# Reshaping a nanobody against a TnsA endonuclease N-terminal domain-containing protein

The target was a TnsA endonuclease N-terminal domain-containing protein from Hyphomicrobiales, and the chain used here may represent just one domain of it.

Target sequence: MVTGHGEHVPDFWMRDTDGVSWLLDAPDRKLSCNPEVLLDAALAEGRRYRLVDSSEIYDGFRLRNAKDLLRYSGHNASLGDRVRLLSALEEHGSLPFADCLRAIHETQPVAALASLILHGFVEVELDDGLIGPETMVRRIRA

The site lay along a helical stretch of the target and extended to a loop near its C-terminus, presenting a mixture of nonpolar and charged side chains. The binder was a nanobody, a single antibody domain with three binding loops, CDR1 to CDR3. Its residues are numbered sequentially along the chain, without an antibody numbering scheme.

Starting nanobody: DVQLVESGGGLVQPGGSLRLSCAASESSFSLKHMAWYRQGPGEQRELVAVIFKSGSTEYADSVKGRFTISRDNAKNMVYLLMSNLRPEDTAVYYCNRVDGGPWGQGTQVTVSS

The two are predicted to dock like this:
């Protein structure tokens, strides 16, 4: 994007779930101008700008969620448990994590569901919050 | 009453192929998830392959890539195409609904050199 201080190339680009484009800089990026100038320049292009805080990078939900799931990487869900869960998801589209645990009868519920996420049978949102009882689970179509 | 008749089993050499058939008498067949199970000597019956009413499929890891489940809702038939058979696939094979029901007699598959 172009400002009154010259051209600025942001560190990242993303599009949020509402279709809004974001231009992002890392927290330790040395800026040649005030962040408010970059925000105004982004708005002039129909985009948003944000300087990412260092706590967001290190305290991000995705990393913690990934670490929590990876504790179960050696576990294998039974075919019976997998079929039961996928059948429930076919009926409902998506289900809360807690309800998915109730479909697991033959193995350890949390370990089995985590394994099914890691092996790509079902998915959860990793960025918007910590995985918990109300986290929605949906089937990944192969 | 649901009647399930399995057929197509036999004796085959390792690496060979067989196609199992399951004829169902139930007119609501298309509304059910169907499965093949097998029971080896001295073993419990285990789930092998599932076909959902939507047509999507799931397989036990031991048979994935070698077995293919399919269905013909117009004929009330479920099939199991077994390829690259191994001695450990030796079992009596049964079809049934995933939610359970009466078992048929099964069909014997024997893989031996």
């Amino acid at each position: 994007m172009v400002t009154g201080h010259g051209e600025h190339v942001p560190d990242f680009w993303m599009r949020d779930t509402d279709g809004v484009s974001w231009l992002l800089d890392a927290p330790d990026r040395k800026l040649s101008c005030n962040p408010e100038v970059l925000l105004d320049a982004a708005l002039a292009e129909g985009r948003r700008y944000r300087l990412v805080d260092s706590s967001e990078i290190y305290d991000g939900f995705r990393l913690r969620n990934a670490k929590d799931l990876l504790r179960y990487s050696g576990h294998n869900a039974s075919l019976g448990d997998r079929v039961r869960l996928l059948s429930a998801l076919e009926e409902h589209g998506s289900l809360p994590f807690a309800d998915c645990l109730r479909a697991i009868h033959e193995t350890q519920p949390v370990a089995a569901l985590a394994s099914l996420i890691l092996h790509g049978f079902v998915e959860v949102e990793l960025d918007d919050g910590l995985i918990g009882p109300e986290t929605m689970v949906r089937r990944i179509r192969a | 009453d649901v009647q399930l008749v399995e057929s197509g089993g036999g004796l085959v050499q390792p690496g060979g192929s067989l196609r199992l058939s399951c004829a169902a008498s139930e007119s609501s067949f298309s509304l059910k998830h169907m499965a093949w199970y097998r029971q080896g000597p001295g073993e419990q019956r285990e789930l092998v392959a599932v076909i959902f009413k939507s047509g999507s499929t799931e397989y036990a890891d031991s048979v994935k890539g070698r077995f293919t489940i399919s269905r013909d809702n117009a004929k009330n038939m479920v099939y199991l195409l077994m390829s690259n058979l191994r001695p450990e696939d030796t079992a009596v094979y049964y079809c049934n609904r995933v939610d359970g029901g009466p078992w048929g007699q099964g069909t014997q598959v024997t893989v031996s050199s």

All structures and outcomes described here were predicted by computation, and none was measured in an experiment.

In the starting complex, the binder's V50 and F52 in CDR2 and V98 in CDR3 gathered around target V83, while framework residue L47 rested against target L79. The binder's H33, S54, S56 and Y59 made hydrogen bonds, K53 paired with target E91, and E58 formed salt bridges with target R82 and R139. Each trial applied one or more swaps to the incumbent, the best design up to that point, and was judged against it.

## Trial 1: V98F

The calculation favored V98F, which became the incumbent. Valine at this CDR3 position had touched only V83 of the target, whereas phenylalanine reached G80, V83 and R84. Glycine has no side chain, so G80 probably left room for a broad ring to lie close to the helix. The binder's neighboring D99 also gained a salt bridge with target R84, suggesting that the ring helped position the loop.

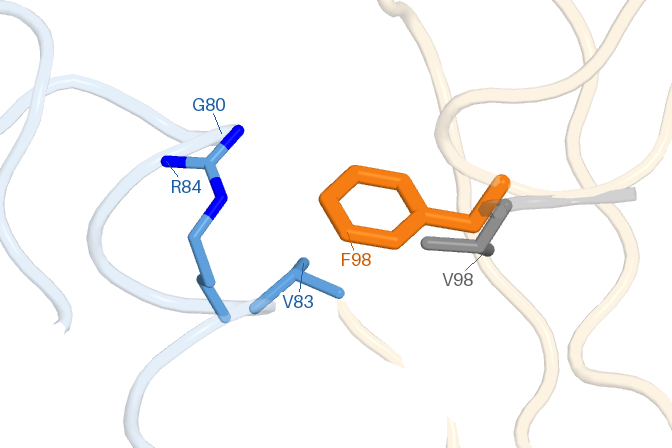
V98F beside target G80, V83 and R84, with the old side chain in gray, the new one in orange and target residues in blue. Throughout, dashed lines are the polar contacts of just the one model drawn; the text goes by what most predictions agree on, which may be fewer bonds.

## Trial 2: Y59V

Y59V made no appreciable difference to the calculation, and the incumbent stayed. This CDR2 residue formed a hydrogen bond to target R82 through its backbone, and valine preserved it. A main-chain bond needs no particular side chain, which may explain why removing the aromatic ring mattered so little.

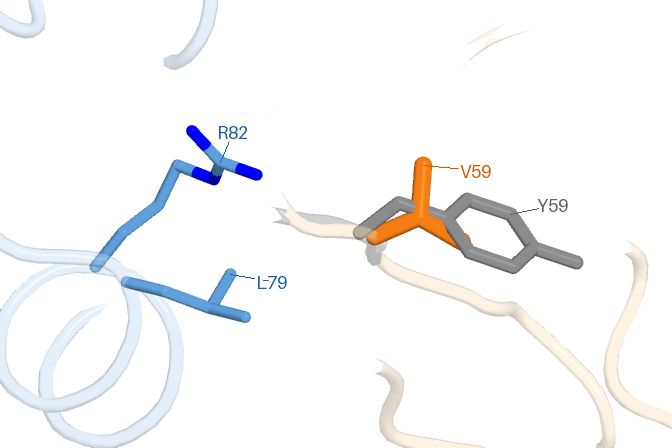
Y59V shown with target L79 and R82.

## Trial 3: V50L+S54G

V50L+S54G was strongly disfavored and was discarded. In CDR2, leucine 50 still touched target V83, but glycine 54 lacked the hydroxyl with which serine had bonded to target E90. The binder's D99 also lost its salt bridge to target R84. A bulkier residue at 50 may have shifted the fit, or glycine may have loosened the loop; the paired swaps could not separate these possibilities.

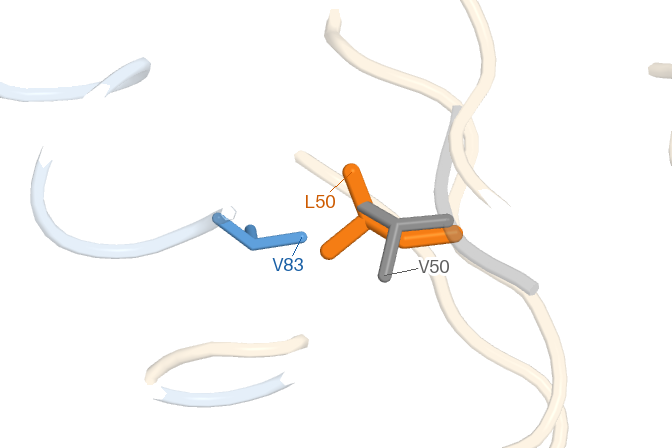
V50L next to target V83.

## Trial 4: F52H+S56Y+F98W

The calculation strongly disfavored F52H+S56Y+F98W, so none of the three was kept. In the incumbent, F52 had covered target V83, L86, S87 and E90, S56 had hydrogen-bonded to target E90, and F98 had covered target G80, V83 and R84. The variant could not be placed reliably on the target, leaving its contacts unknown. It made one ring more polar and enlarged two other side chains, any of which could have disturbed the fit.

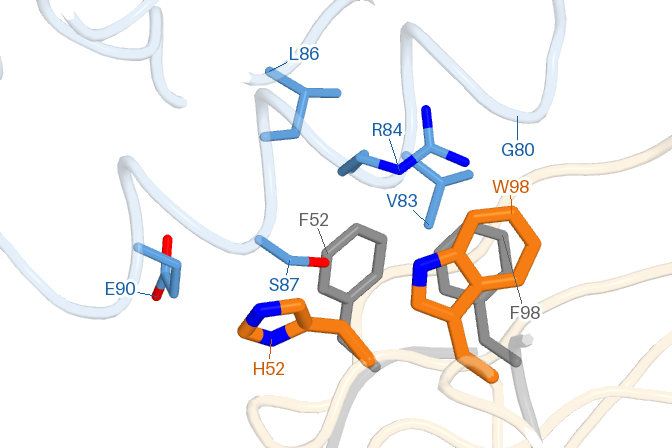
F52H and F98W with target G80, V83, R84, L86, S87 and E90.

## Trial 5: Y59N+F98Q+D99S

Y59N+F98Q+D99S was also heavily disfavored, and the incumbent remained. Asparagine 59 retained the backbone bond to target R82. In CDR3, however, glutamine 98 touched only target V83, and serine 99 made no lasting contact where aspartate had paired with target R84. The loss of both the ring and the negative charge offered a likely explanation, although no swap was tested alone.

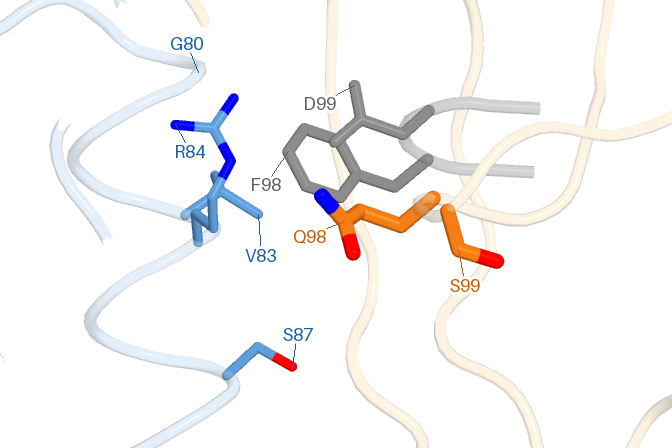
F98Q and D99S with target G80, V83, R84 and S87.

## Trial 6: V50P+Y59F

V50P+Y59F was disfavored by a wide margin and set aside. Proline 50 remained against target V83, but phenylalanine 59 only grazed target L79 and R82, without the former backbone bond. The salt bridge from binder D99 to target R84 disappeared too. Proline restricts the backbone and cannot donate an amide hydrogen bond, so it may have distorted the strand leading into CDR2.

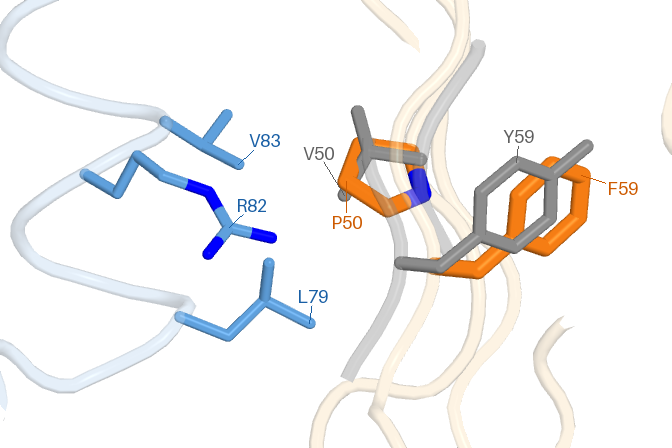
V50P and Y59F with target L79, R82 and V83.

## Trial 7: E58T+Y59I+F98V

The calculation strongly disfavored E58T+Y59I+F98V, leaving the incumbent in place. No dependable binding arrangement emerged. The binder's E58 had formed salt bridges with target R82 and R139 while lying against V83 and L86, and a short, neutral threonine could not supply that charge or reach. F98V also reversed the swap favored in trial 1. Both were plausible causes, while the effect of isoleucine at the backbone-bonding position 59 was unresolved.

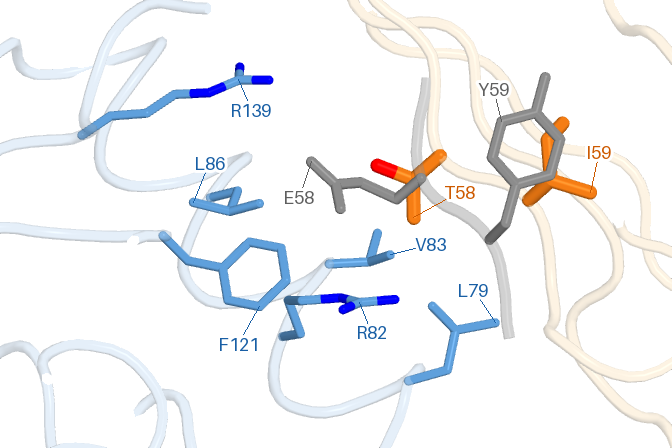
E58T and Y59I with target L79, R82, V83, L86, F121 and R139.

## Trial 8: S56D+D99E

S56D+D99E was favored by the calculation and became the new incumbent. In CDR2, serine 56 had hydrogen-bonded to target E90; aspartate instead lay against target R139 and formed salt bridges with both R139 and R141. In CDR3, the longer glutamate 99 preserved the salt bridge to target R84, though it came near the like-charged target E106. An acid facing two arginines made good chemical sense, but the gain could be assigned only to the two swaps together.

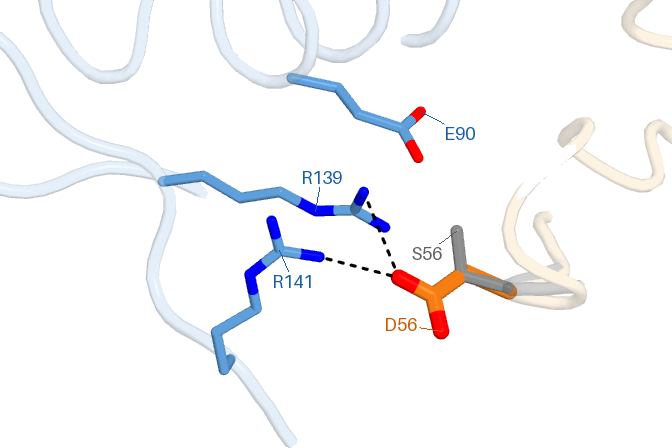
S56D with target E90, R139 and R141.

## Trial 9: Y59F+F98M

Y59F+F98M was strongly disfavored and was not carried forward. Phenylalanine 59 kept the backbone bond to target R82. Methionine 98 touched target V83 and S87 but gave up G80 and R84, and the binder's E99 lost its salt bridge to R84. The altered contacts pointed toward position 98, where a flexible nonpolar chain seemed a poor substitute for a flat ring.

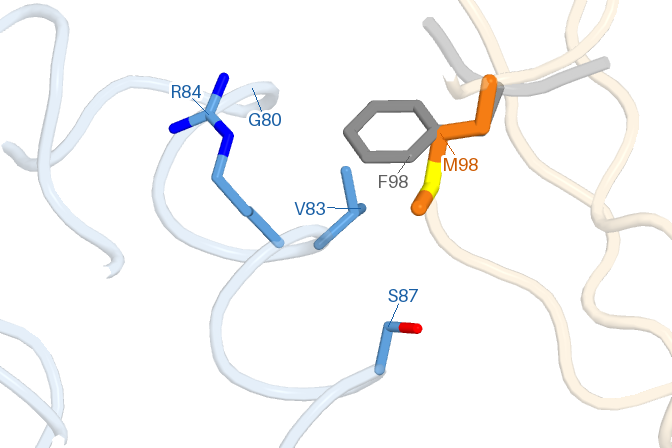
F98M with target G80, V83, R84 and S87.

## Trial 10: H33N+D56R

The calculation was essentially indifferent to H33N+D56R, so the incumbent was retained. In CDR1, asparagine 33 hydrogen-bonded to target S87 as histidine had. Arginine 56 gave up aspartate's two salt bridges and placed a positive charge near target R139, which also lost its pairing with binder E58. The arginine's long side chain did reach target L86, however, and this nonpolar contact may have offset part of the electrostatic cost.

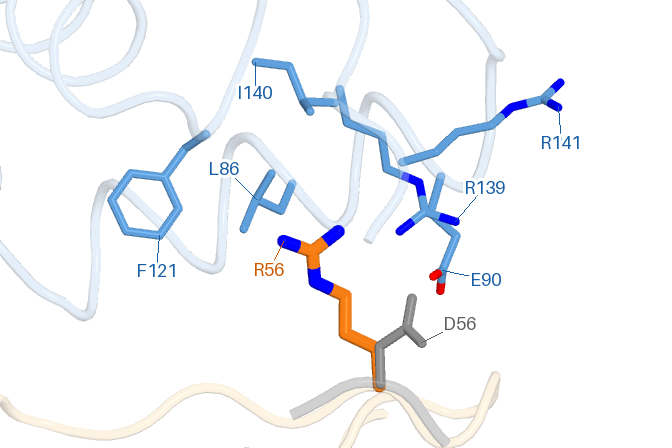
D56R with target L86, E90, F121, R139, I140 and R141.

## Trial 11: F98I

F98I was disfavored by the calculation, and phenylalanine stayed. Isoleucine touched target V83 but not G80 or R84, and the salt bridge between binder E99 and target R84 was lost. This single swap mirrored trial 1: with either valine or isoleucine at 98, the contact patch was smaller and the adjacent acid went unpaired. Being hydrophobic was apparently not enough, and shape mattered as well.

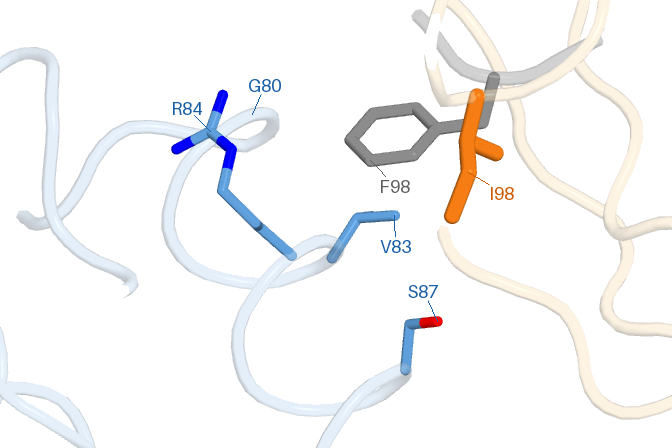
F98I with target G80, V83, R84 and S87.

## Trial 12: E58Q+F98P+E99R

The calculation heavily disfavored E58Q+F98P+E99R, and the variant was dropped. Glutamine 58 still lay against target V83 and L86, but offered only a hydrogen bond to R82 in place of two salt bridges. Proline 98 touched target V83 alone, and arginine 99 found no stable partner where glutamate had paired with target R84. Removing two acids opposite an arginine-rich surface probably compounded the loss of the ring.

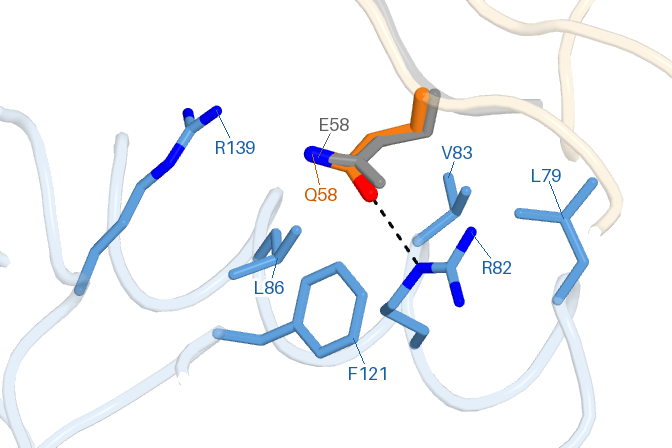
E58Q with target L79, R82, V83, L86, F121 and R139.

## Trial 13: F52P

F52P alone was strongly disfavored, and the incumbent stood. Phenylalanine had rested against target V83, L86 and S87, whereas proline made no persistent contact. Three other links vanished: binder H33 to target S87, binder S54 to target E90, and binder E99 to target R84. Losses across all three CDRs suggested that proline changed the shape of CDR2 or the seating of the whole nanobody.

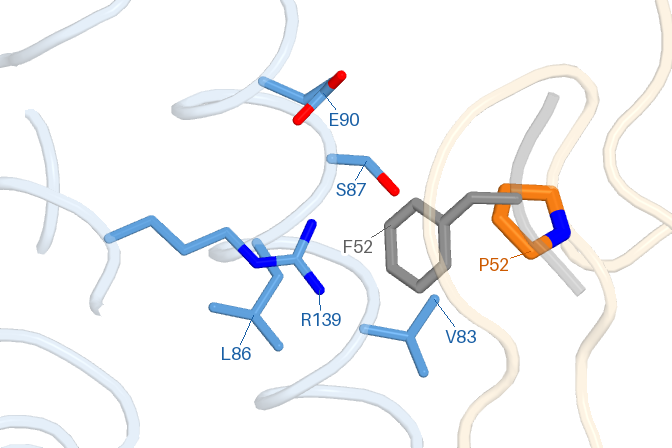
F52P with target V83, L86, S87, E90 and R139.

## Trial 14: H33N+F52L+D56R

H33N+F52L+D56R was favored by the calculation and took over as incumbent. Asparagine 33 kept the bond to target S87, while leucine 52 only brushed target V83, L86, S87 and E90. As in trial 10, arginine 56 lay against target L86 and near R139, and the salt bridges from binder positions 56 and 58 to R139 were gone. This time it also hydrogen-bonded to the backbone of target I140.

The variant differed from that of trial 10 only by F52L, so leucine made the difference in this setting. Its own light contacts did not explain the gain, but the smaller side chain may have let the arginine settle against the target's loop.

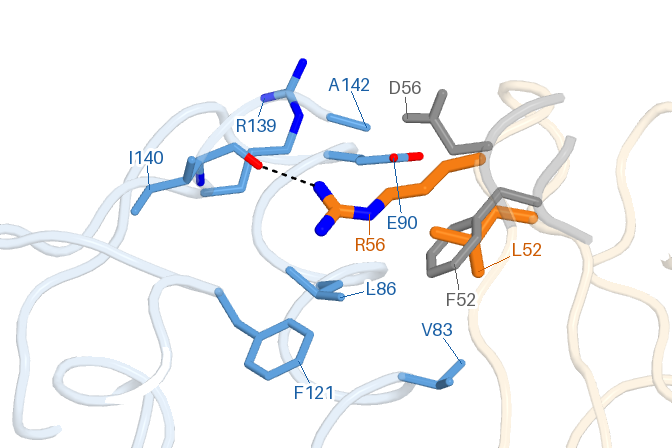
F52L and D56R with target V83, L86, E90, F121, R139, I140 and A142.

## Trial 15: L52F+E99I

L52F+E99I was sharply disfavored, and both swaps were rejected. Phenylalanine 52 regained fuller contact with target V83, L86 and S87, but isoleucine 99 lost the salt bridge to target R84 and formed nothing lasting in its place. Reversing F52L alone would have recreated the design of trial 10, which was only one plain step behind the incumbent. The larger drop suggested that losing the acid carried its own cost, even though that relieved the like-charge approach to target E106.

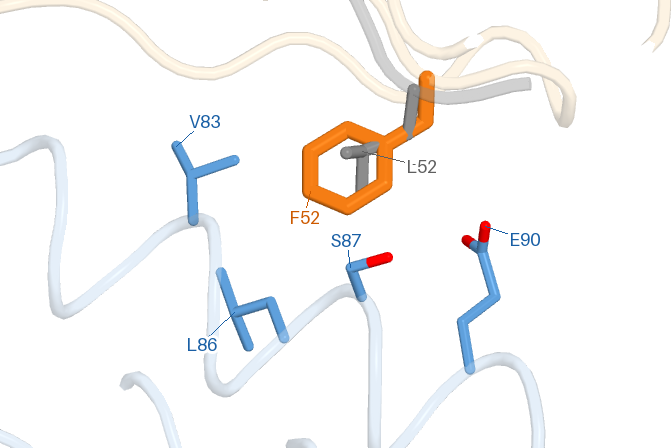
L52F with target V83, L86, S87 and E90.

## Trial 16: V50L+R56V+E58S

The calculation strongly disfavored V50L+R56V+E58S, and the incumbent was unchanged. The variant's position on the target was too uncertain for contacts to be read. Valine 56 lacked the length and hydrogen-bond donors with which arginine had reached target L86 and I140, and serine 58 lacked the charge to pair with target R82. Leucine 50 again added bulk at a position facing target V83. Any of these CDR2 swaps could have contributed.

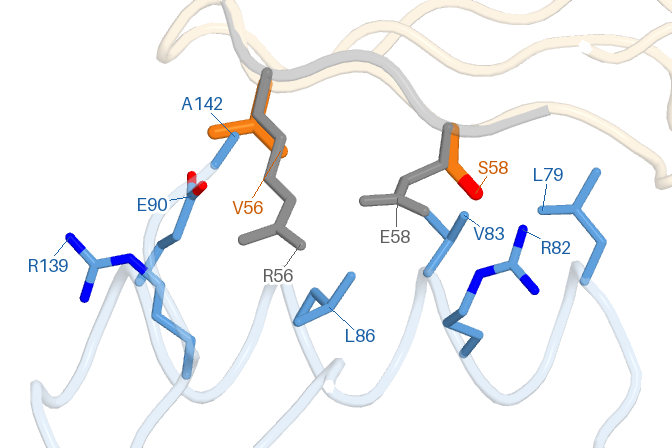
R56V and E58S, with the variant laid onto the incumbent's pose, beside target L79, R82, V83, L86, E90, R139 and A142.

## Trial 17: Y59F

On its own, Y59F was neither favored nor disfavored, and tyrosine was kept. The backbone bond to target R82 survived removal of the hydroxyl. Although the surrounding design had changed, this result suggested that V50P and F98M were the main liabilities in trials 6 and 9.

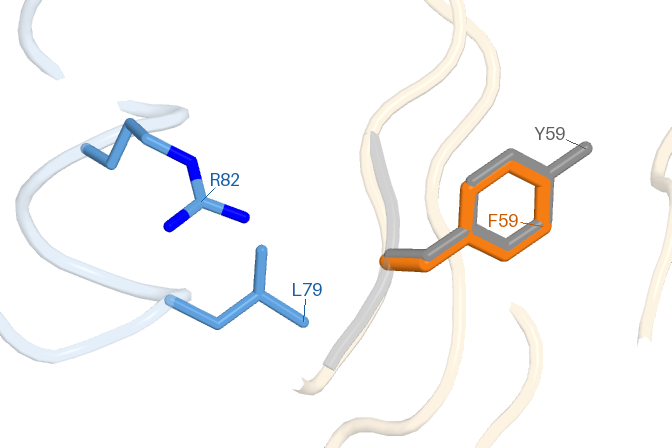
Y59F with target L79 and R82.

## The final design

The best design overall came from trial 14. It differed from the start by H33N+F52L+S56R+V98F+D99E, was strongly favored over it by the calculation, and had a confidently predicted interface.

Final nanobody: DVQLVESGGGLVQPGGSLRLSCAASESSFSLKNMAWYRQGPGEQRELVAVILKSGRTEYADSVKGRFTISRDNAKNMVYLLMSNLRPEDTAVYYCNRFEGGPWGQGTQVTVSS

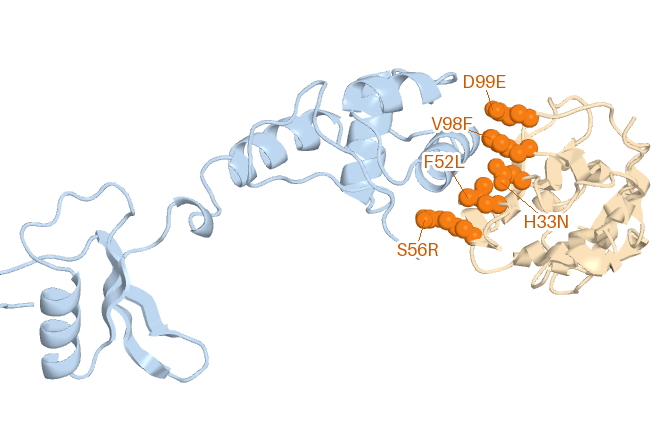
The whole final complex, with the target in pale blue, the binder in pale orange and side chains that differ from the start as orange spheres.

## What this target wants from a binder

The predictions favored nonpolar cover around target V83, flanked by acids facing the target's arginines. The clearest preference was for phenylalanine at binder position 98, spanning target G80, V83 and R84. An acid at 99 paired with R84, and glutamate at 58 paired with R82 while touching V83 and L86. Every variant that removed either acid was disfavored, though always alongside other swaps. The binder's L47 and V50 completed the nonpolar contact with target L79 and V83.

Binder positions 52 and 56 were best considered together. Aspartate at 56 suited target R139 and R141, but the most favored combination was arginine at 56, reaching target L86 and the I140 backbone, with leucine at 52. Histidine or asparagine at binder position 33 supplied a hydrogen bond to target S87, and serine at 54 supplied one to E90. Position 59 bonded through its backbone and tolerated valine or phenylalanine.

The predictions argued against replacing the binder's F98 with an aliphatic residue, removing the acids at 58 and 99, or placing proline at 52. With less certainty, they also discouraged leucine or proline at 50 and glycine at 54.